# Side-chain replacements in a minibinder for an ABC system middle component

The binder covers a largely nonpolar surface built from helices, a short stretch of strand and neighbouring loops. This surface belongs to the middle component of a three-component ABC system from Xanthomonadaceae, and the 63-residue minibinder lays two helices across it. All structures and outcomes described here are computed, and none comes from an experiment.

Target sequence: MVYNPSLGAYLLWCADRGYFSEVSEGMPIPLAYLVLPLALHWQSRKIGISTNKPSGLTMFAAKLGEHQEDLLAVHQRALALRELSLASISLACATRLMAIDPGAAKVLPLEANKLPKPSESIQKLGALCEKFGTWFARLPPEQVGSVLRIEF

Starting binder sequence: DRLEENYEEFKKMAKKAKDNLRKRILEAKSESQYRFYKNILKLLEELEKDFEKYVEKARKEEQ

In silico complex, binder last:
């Protein structure tokens, strides 16, 4: 596990763009803390890549729960990566990748001006995070946590 | 400096967001809604502190 808030900020920006593409609103801040635990865990990433975008978060969680320890561990991973998620959100805000939407305390994805192009592997990881964002947007935010067995 | 401008804008938006959240907390219709909004309020305060660390670090490096 490598501490990398710059990678985290990029991945969160991708998730926020996916969320925005679904509902034309930014992602609620607590949901941003779920992105890195899913994207940076090998098994969650593998299942996320193999789960088609239309299938949704419930199907993803069901596949992850085929090994119930993987689903039950999501909350522990979110706790373990909390500081990385915090630093990634604040760096995204500091670099204007995201901004606070004051109406509902959401993070709004901004246009990336002249971002350095990430490697192809990082771009693929970004696409996965974008998919997670679209899945989160299809549920009421408080229900996203219960599907993934996380307490806020 | 651009970082400090971003920080001031962030604080302005975060203040407005916290005020709006306090209203939503008073109007919450379920325990899960209440806890969700309270959690966001806490997270906004943590983000302000974390953002400030980047600004302070940049200021020290200019000296």
């Amino acid at each position: 596990m490598v501490y990398n808030p710059s990678l985290g900020a990029y991945l969160l920006w991708c998730a926020d763009r996916g969320y925005f593409s679904e509902v034309s609103e930014g992602m609620p801040i607590p949901l941003a803390y779920l992105v890195l635990p899913l994207a940076l865990h090998w098994q969650s990433r593998k299942i996320g890549i193999s789960t088609n975008k239309p299938s949704g978060l419930t199907m993803f969680a069901a596949k992850l729960g085929e090994h119930q320890e993987d689903l039950l561990a999501v909350h522990q991973r979110a706790l373990a990566l909390r500081e990385l998620s915090l630093a990634s959100i604040s760096l995204a805000c500091a670099t204007r990748l995201m901004a606070i939407d004051p109406g509902a305390a959401k993070v709004l994805p901004l246009e990336a001006n002249k971002l350095p192009k990430p490697s192809e592997s990082i771009q693929k990881l970004g696409a996965l995070c974008e998919k997670f964002g679209t899945w989160f947007a299809r549920l009421p935010p408080e229900q996203v946590g219960s599907v993934l067995r996380i307490e806020f | 400096d651009r970082l400090e401008e971003n920080y001031e804008e962030f604080k302005k938006m975060a203040k407005k967001a916290k005020d709006n959240l306090r209203k939503r907390i008073l109007e919450a219709k379920s325990e899960s809604q209440y806890r969700f909004y309270k959690n966001i309020l806490k997270l906004l305060e943590e983000l302000e502190k974390d953002f400030e660390k980047y600004v302070e670090k940049a200021r020290k490096e200019e000296q």

Each design applies one or two replacements to the working design, the best binder up to that point, and is compared with it.

## D1S

Asp1, in a loop at the binder's N-terminus, has no stable contact with the target. With serine in its place, predicted affinity is much higher. Ser1 makes no lasting contact either, so the contacts do not explain the gain. D1S enters the working design.

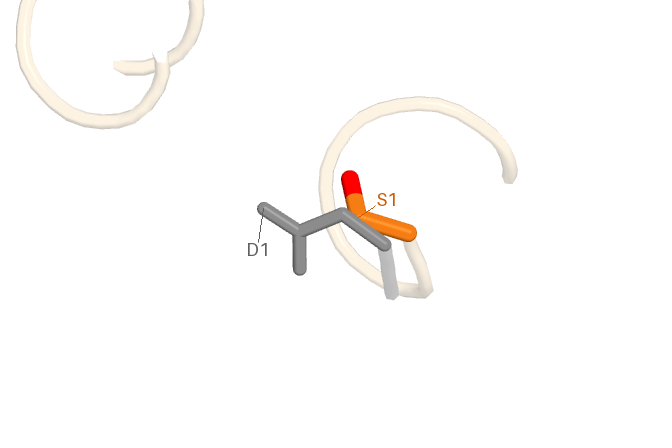
D1S, with no target residue near enough to draw; close-ups show the old side chain in gray, the new one in orange and target residues in blue. These views use one predicted model apiece and draw its polar contacts as dashes; the description keeps to bonds found in a majority of the models.

## I40A and D50A

On the binder's second helix, Ile40 rests on target Pro30, while Asp50 lies against target Leu86 and hydrogen-bonds to Ser90. The double replacement gives a predicted gain, and both alanines are carried forward.

Ala40 still meets Pro30, and Ala50 keeps only Leu86. Binder Ala17 gains a backbone hydrogen bond with target Pro102, while binder Leu43 and Leu44 ease away from target Ile29. Smaller side chains may let the helices settle differently, and removing a carboxylate beside a leucine may lower the cost of shedding water. Neither replacement can be credited separately.

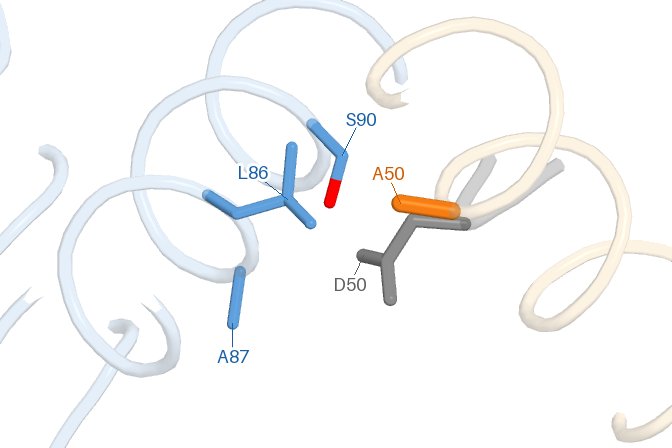
D50A with target Leu86, Ala87 and Ser90.

## M13L

Met13, on the binder's first helix, lies against target Ile100 and Pro102. Predicted affinity is essentially unchanged with leucine. Leu13 reaches the same partners, suggesting that either nonpolar side chain suits this spot. The working design keeps methionine.

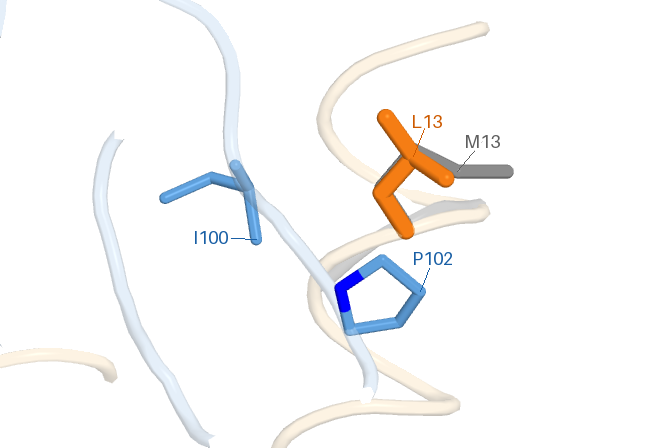
M13L with target Ile100 and Pro102.

## N6R and F36Y

Binder Asn6 hydrogen-bonds to the backbone of target Ala94 and touches Arg96. Binder Phe36 sits among target Pro28, Pro30, Leu31, Pro141, Glu142 and Phe152. This design scores far below the working design and is set aside.

Arg6 preserves the hydrogen bond but brings positive charge close to Arg96, which also forms a salt bridge with binder Glu9. Tyr36 loses Pro28, Leu31 and Glu142, perhaps because its hydroxyl fits poorly in a mostly nonpolar pocket. Charge repulsion, poorer packing or both could be responsible.

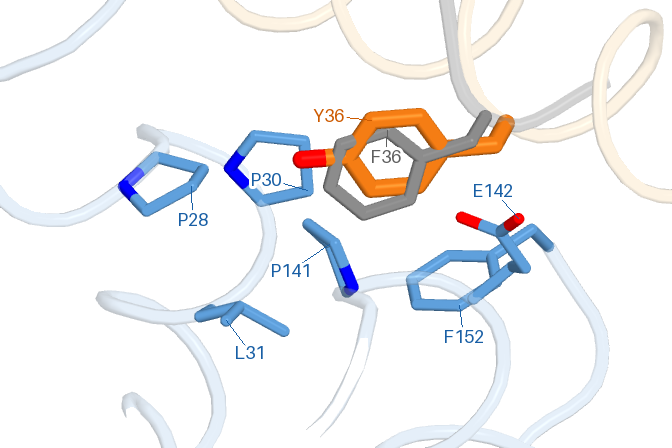
F36Y with target Pro28, Pro30, Leu31, Pro141, Glu142 and Phe152.

## Y54V

Tyr54, late in the binder's second helix, hydrogen-bonds to the backbone of target Ala87 and leans on Ser90. The valine design scores level with the working design. Val54 has no persistent target contact, which suggests that the tyrosine's interactions add little net benefit. The replacement is not adopted.

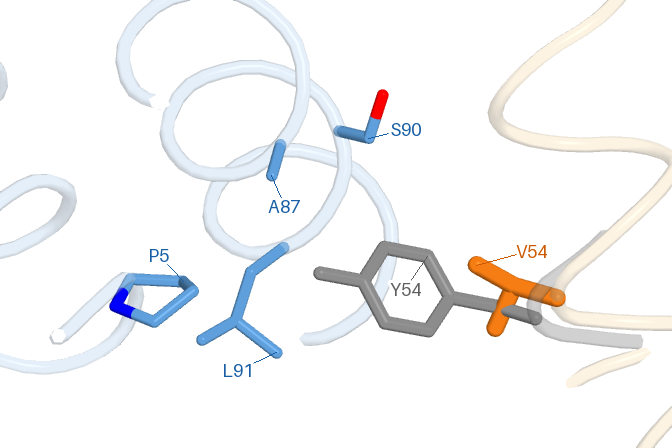
Y54V with target Pro5, Ala87, Ser90 and Leu91.

## F51W

Binder Phe51 covers target Cys93 and Ala94. Tryptophan here brings a large predicted loss. Trp51 touches the same residues, but binder Phe10 loses its contact with Cys93. The larger ring probably crowds a place where the two binder helices meet the target together, and phenylalanine stays.

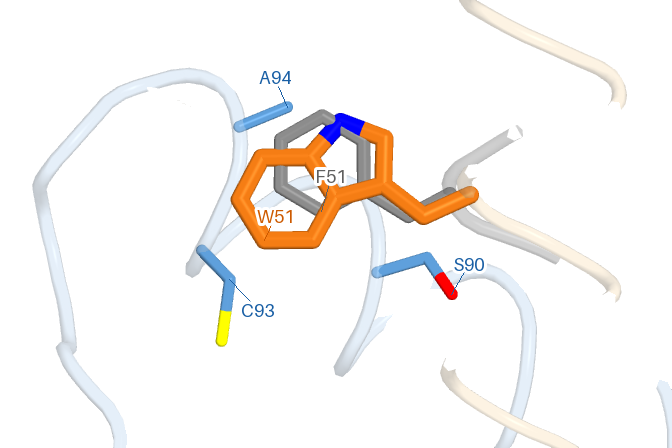
F51W with target Ser90, Cys93 and Ala94.

## N39D

Asn39, on the binder's second helix, touches target Phe152. Aspartate leaves predicted affinity about where it was. Asp39 keeps that contact, so the charge seems tolerated in a side chain of similar size. The backbone hydrogen bond between binder Ala17 and target Pro102 disappears without evident cost. The working design is unchanged.

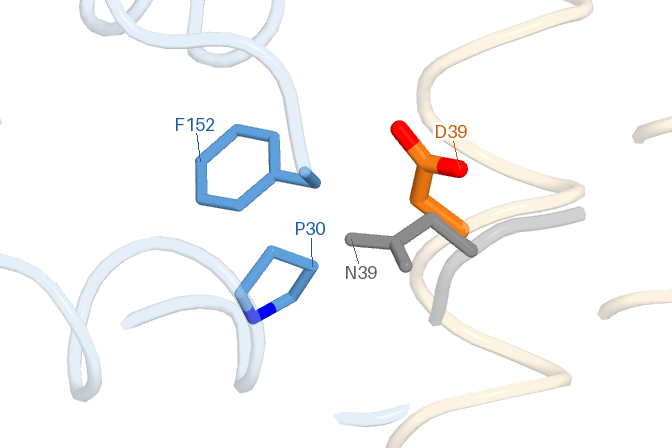
N39D with target Pro30 and Phe152.

## Q33N and Y54W

Binder Gln33 rests against target Glu142, and binder Tyr54 contacts target Ala87 and Ser90. Together, the replacements produce no appreciable predicted gain or loss, and neither is kept.

The shorter Asn33 only grazes Glu142. Trp54 spreads over target Pro5, Ser90 and Leu91 and hydrogen-bonds to Ser90. There is evidently room for a large ring here, although its added contacts bring no benefit in this pairing.

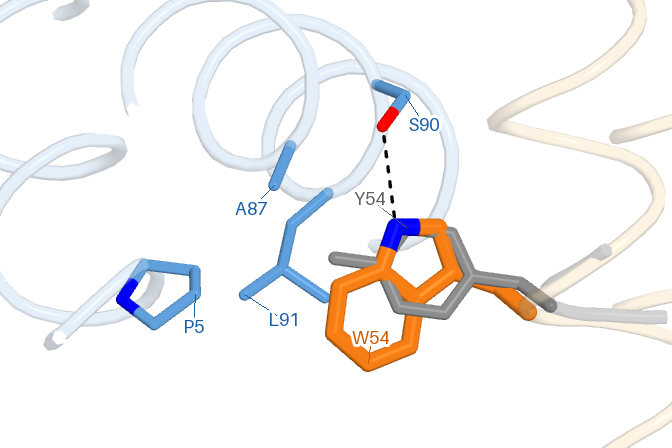
Y54W with target Pro5, Ala87, Ser90 and Leu91.

## L21F and N39Q

Leu21, on the binder's first helix, meets target Ala105, and binder Asn39 meets target Phe152. Predicted affinity is much lower when both are enlarged, so the pair is dropped.

Each new side chain keeps its partner, but binder Asn20 no longer lies against target Gly103, and binder Ser32 leaves target Glu142. Extra bulk may shift the helices, though the loss cannot be assigned to either position.

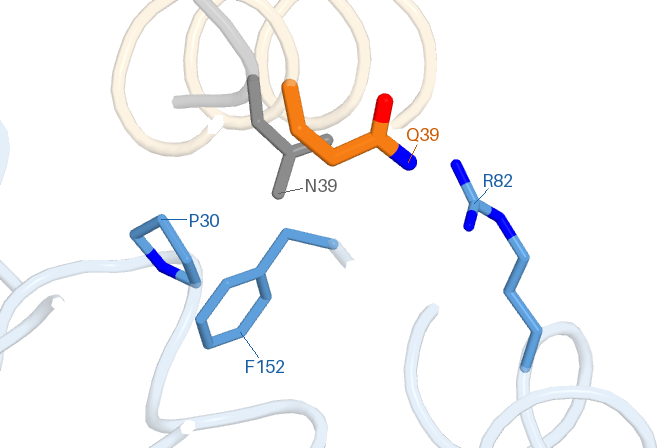
N39Q with target Pro30, Arg82 and Phe152.

## K16F and L44F

Binder Lys16 lies along target Pro102, while binder Leu44 only brushes target Ile29, Ile100 and Ala105. The design with two new phenylalanines scores far below the working design and is discarded.

Phe16 stays on Pro102, Phe44 now presses on Ile29 and Ile100, and binder Ala17 loses its backbone hydrogen bond. A ring at 44 may overfill the space between the proteins, but an effect of Phe16 cannot be excluded.

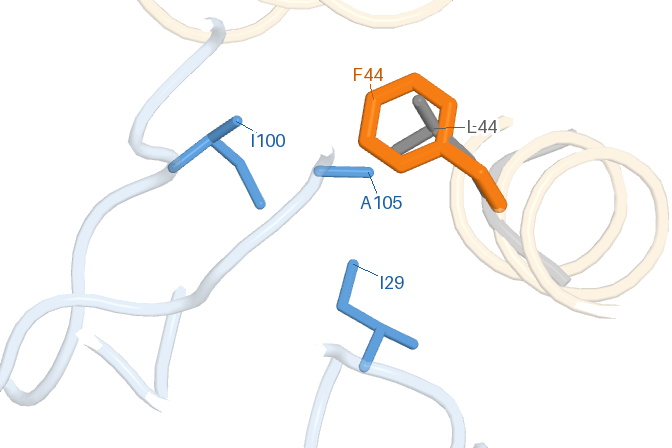
L44F with target Ile29, Ile100 and Ala105.

## A17V

Binder Ala17 sits against target Pro102, and their backbones share a hydrogen bond. The result of introducing valine is a large predicted loss.

Val17 touches target Pro102, Ala104 and Ala105, yet the backbone bond is gone. Binder Lys16 also loses Pro102, and binder Asn20 loses both its hydrogen bond to Pro102 and its packing on Gly103. Since the Ala17 bond vanished harmlessly with N39D, the likelier cause is this wider disruption, with the branched side chain wedging the helix away from the target loop. Alanine is retained.

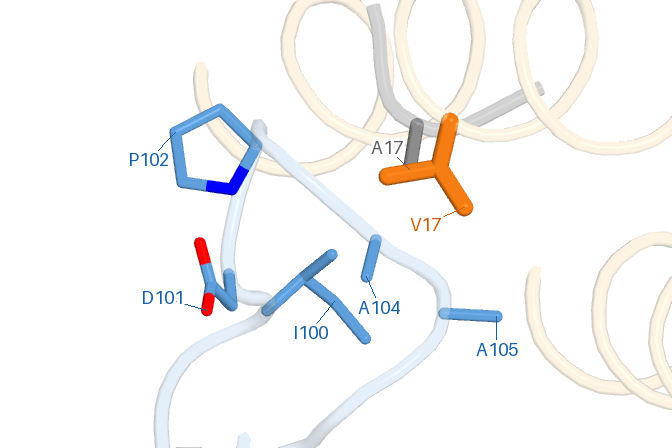
A17V with target Ile100, Asp101, Pro102, Ala104 and Ala105.

## Y54F

This replacement removes the hydroxyl from binder Tyr54, which hydrogen-bonds to target Ala87 and rests on Ser90. Predicted affinity holds roughly steady. Phe54 contacts target Ala94 instead, again suggesting that the hydrogen bond is dispensable. Tyrosine remains in the working design.

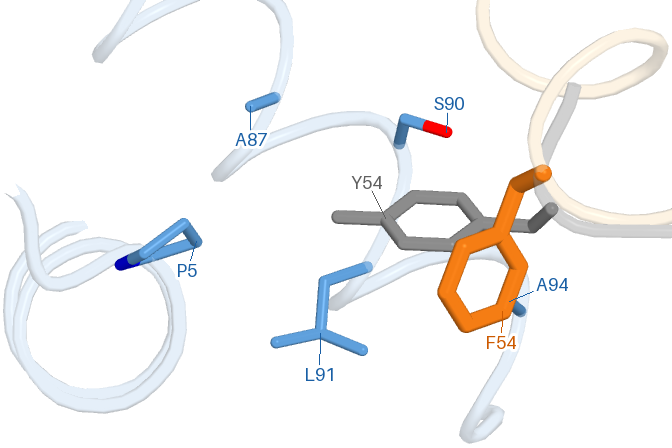
Y54F with target Pro5, Ala87, Ser90, Leu91 and Ala94.

## E9G and A40V

Glu9, on the binder's first helix, makes only glancing contact with target Arg96, and binder Ala40 rests on target Pro30. With both replaced, predicted affinity is lower, and the pair is not carried forward.

Gly9 has no stable partner. Val40 keeps Pro30, but binder Ala17 loses its backbone hydrogen bond to target Pro102, and binder Ser32 leaves target Glu142. These contacts had appeared alongside I40A and D50A, so renewed bulk at 40 may be undoing that fit. Glycine could equally be weakening the first helix.

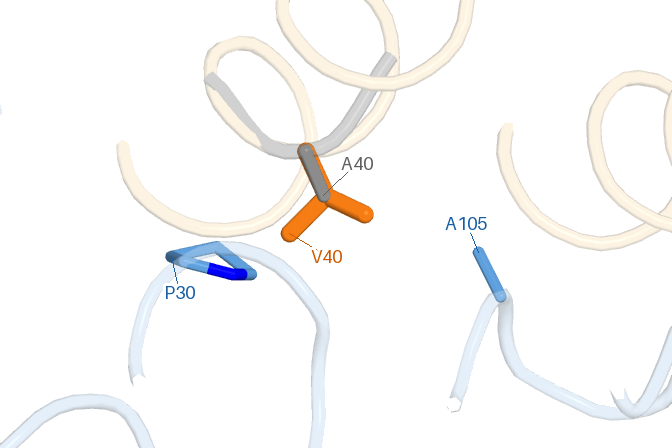
A40V with target Pro30 and Ala105.

## S32K

Ser32, early in the binder's second helix, touches target Glu142. The lysine design scores about even with the working design. Lys32 stays against Glu142 and adds a hydrogen bond to target Ser146, while binder Gln33 loses Glu142. The changes may offset each other, or polar contacts at this edge may count for little. Serine stays.

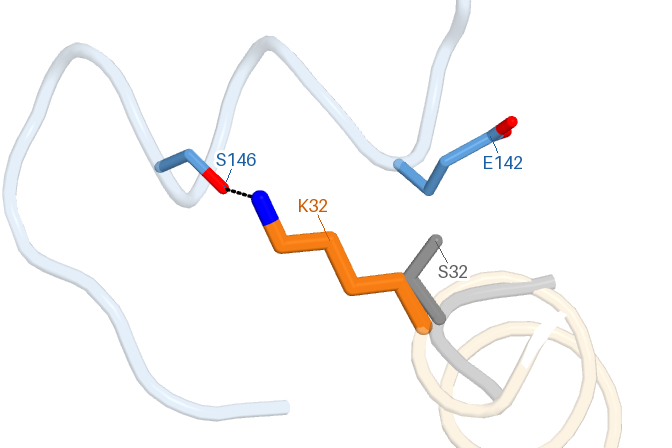
S32K with target Glu142 and Ser146.

## Y54I

Binder Tyr54, with its hydrogen bond to target Ala87 and its contact with Ser90, is exchanged for isoleucine. This design scores above the working design, and Y54I is carried forward.

Ile54 gives up the hydrogen bond and lies against both Ser90 and Ala94 of the target. Its shape may suit this stretch of helix: valine made no lasting contact, and none of the aromatic side chains engaged Ser90 and Ala94 together. The gain comes even though binder Arg24 now approaches the like-charged target Lys106.

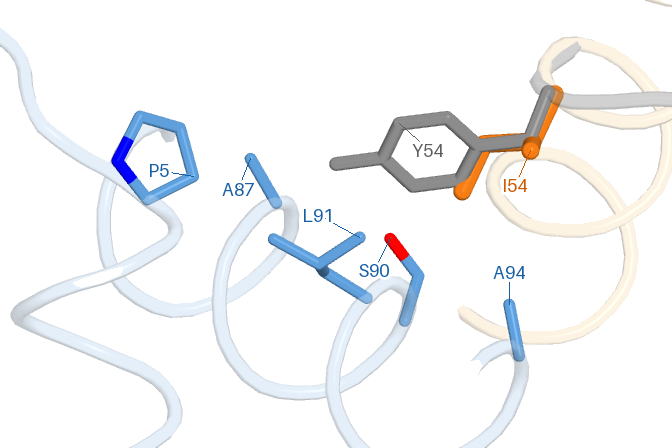
Y54I with target Pro5, Ala87, Ser90, Leu91 and Ala94.

## F36R

Binder Phe36 occupies the pocket lined by target Pro28, Pro30, Leu31, Pro141, Glu142 and Phe152. Predicted affinity is far lower with arginine. Arg36 forms a salt bridge with Glu142 but surrenders all the ring's packing. An ion pair apparently cannot make up for the lost nonpolar burial, and the working design keeps Phe36.

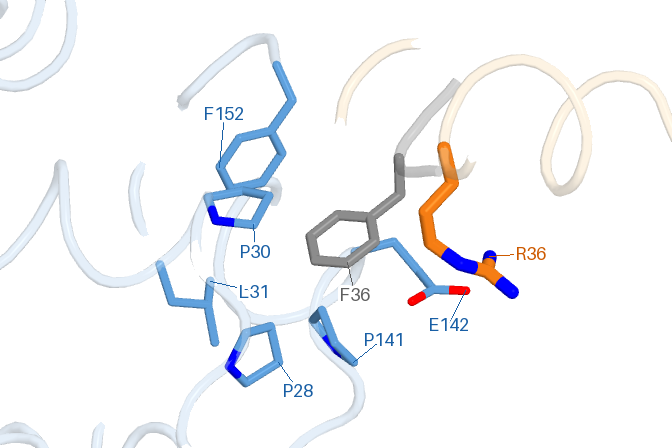
F36R with target Pro28, Pro30, Leu31, Pro141, Glu142 and Phe152.

## A17V and L47W

Binder Ala17 contacts target Pro102 and Ala104, while Leu47, on the binder's second helix, nestles against target Leu86, Ile89 and Ser90. The combination gives a large predicted loss and is rejected.

The binder cannot be placed reliably on the target, so no new contacts can be described. A17V alone already caused a large predicted loss. Tryptophan may add crowding, but its own effect is unknown.

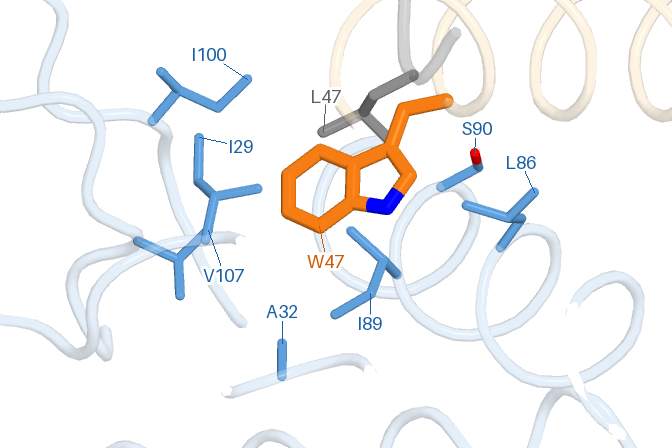
L47W with target Ile29, Ala32, Leu86, Ile89, Ser90, Ile100 and Val107.

## N6F and N39D

Binder Asn6 hydrogen-bonds to the backbone of target Ala94 and touches Arg96, and binder Asn39 touches target Phe152. This design scores below the working design and is not kept.

Phe6 still lies against Arg96 but cannot form the hydrogen bond, while Asp39 retains Phe152. N39D alone was neutral in an earlier working design, so N6F is the likelier cause, perhaps because it leaves the Ala94 backbone without a polar partner.

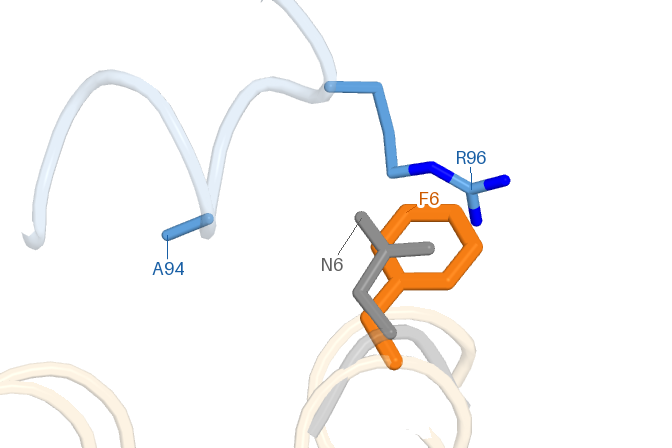
N6F with target Ala94 and Arg96.

## K16I and Q33K

Binder Lys16 rests on target Pro102, and binder Gln33 on target Glu142. Predicted affinity shows no real change, and neither replacement is adopted.

Ile16 and Lys33 keep the same partners, and the lysine forms no salt bridge with Glu142. Both positions appear fairly tolerant, although opposing effects could be cancelling.

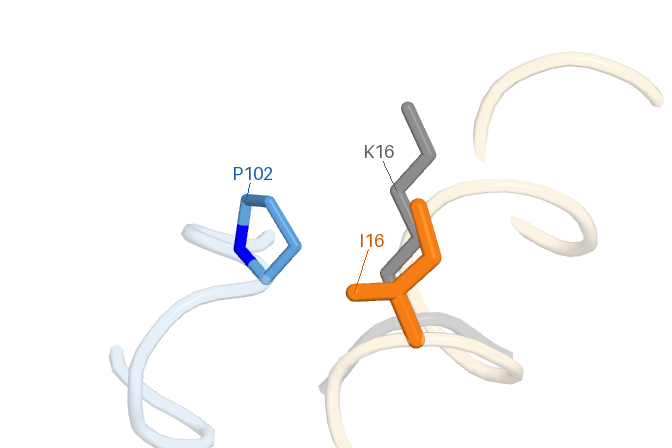
K16I with target Pro102.

## The final design

The best design overall carries D1S, I40A, D50A and Y54I. Its predicted affinity is much higher than that of the starting binder, and its interface is modelled with confidence.

Final binder sequence: SRLEENYEEFKKMAKKAKDNLRKRILEAKSESQYRFYKNALKLLEELEKAFEKIVEKARKEEQ

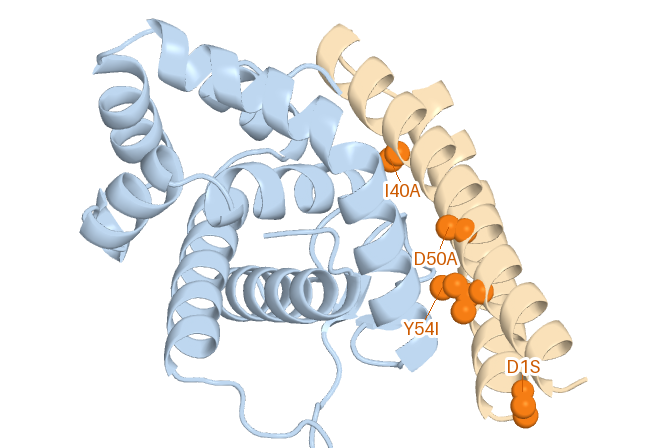
The whole final complex, with the target in pale blue, the binder in pale orange and the side chains that differ from the start as orange spheres.

## What this target wants from a binder

The predictions favor closely fitted nonpolar side chains. On the binder's second helix, they favor phenylalanine at 36, in the pocket around target Pro30 and Phe152, and at 51, over target Cys93 and Ala94. Isoleucine is preferred at 54, against target Ser90 and Ala94, and alanines at 40 and 50 are favored as a pair. Binder Phe10, Leu43 and Leu47 also carry nonpolar contacts, though none was varied alone.

On the first helix, the predictions favor a small residue at 17, which lets binder Asn20 and Arg24 reach the backbone of target Pro102 and Gly103. Position 13 accepts methionine or leucine, and position 6 probably benefits from an uncharged hydrogen-bond donor for target Ala94. Serine is strongly preferred to aspartate at position 1, for reasons the contacts do not reveal.

The clearest things to avoid are added bulk at binder positions 17 and 51 and trading the ring at 36 for a charge. Enlargement at 21, 40 or 44 and positive charge beside target Arg96 are also suspect, though seen only in combination with other replacements. Polar changes at binder positions 32 and 33, near target Glu142, bring no predicted gain.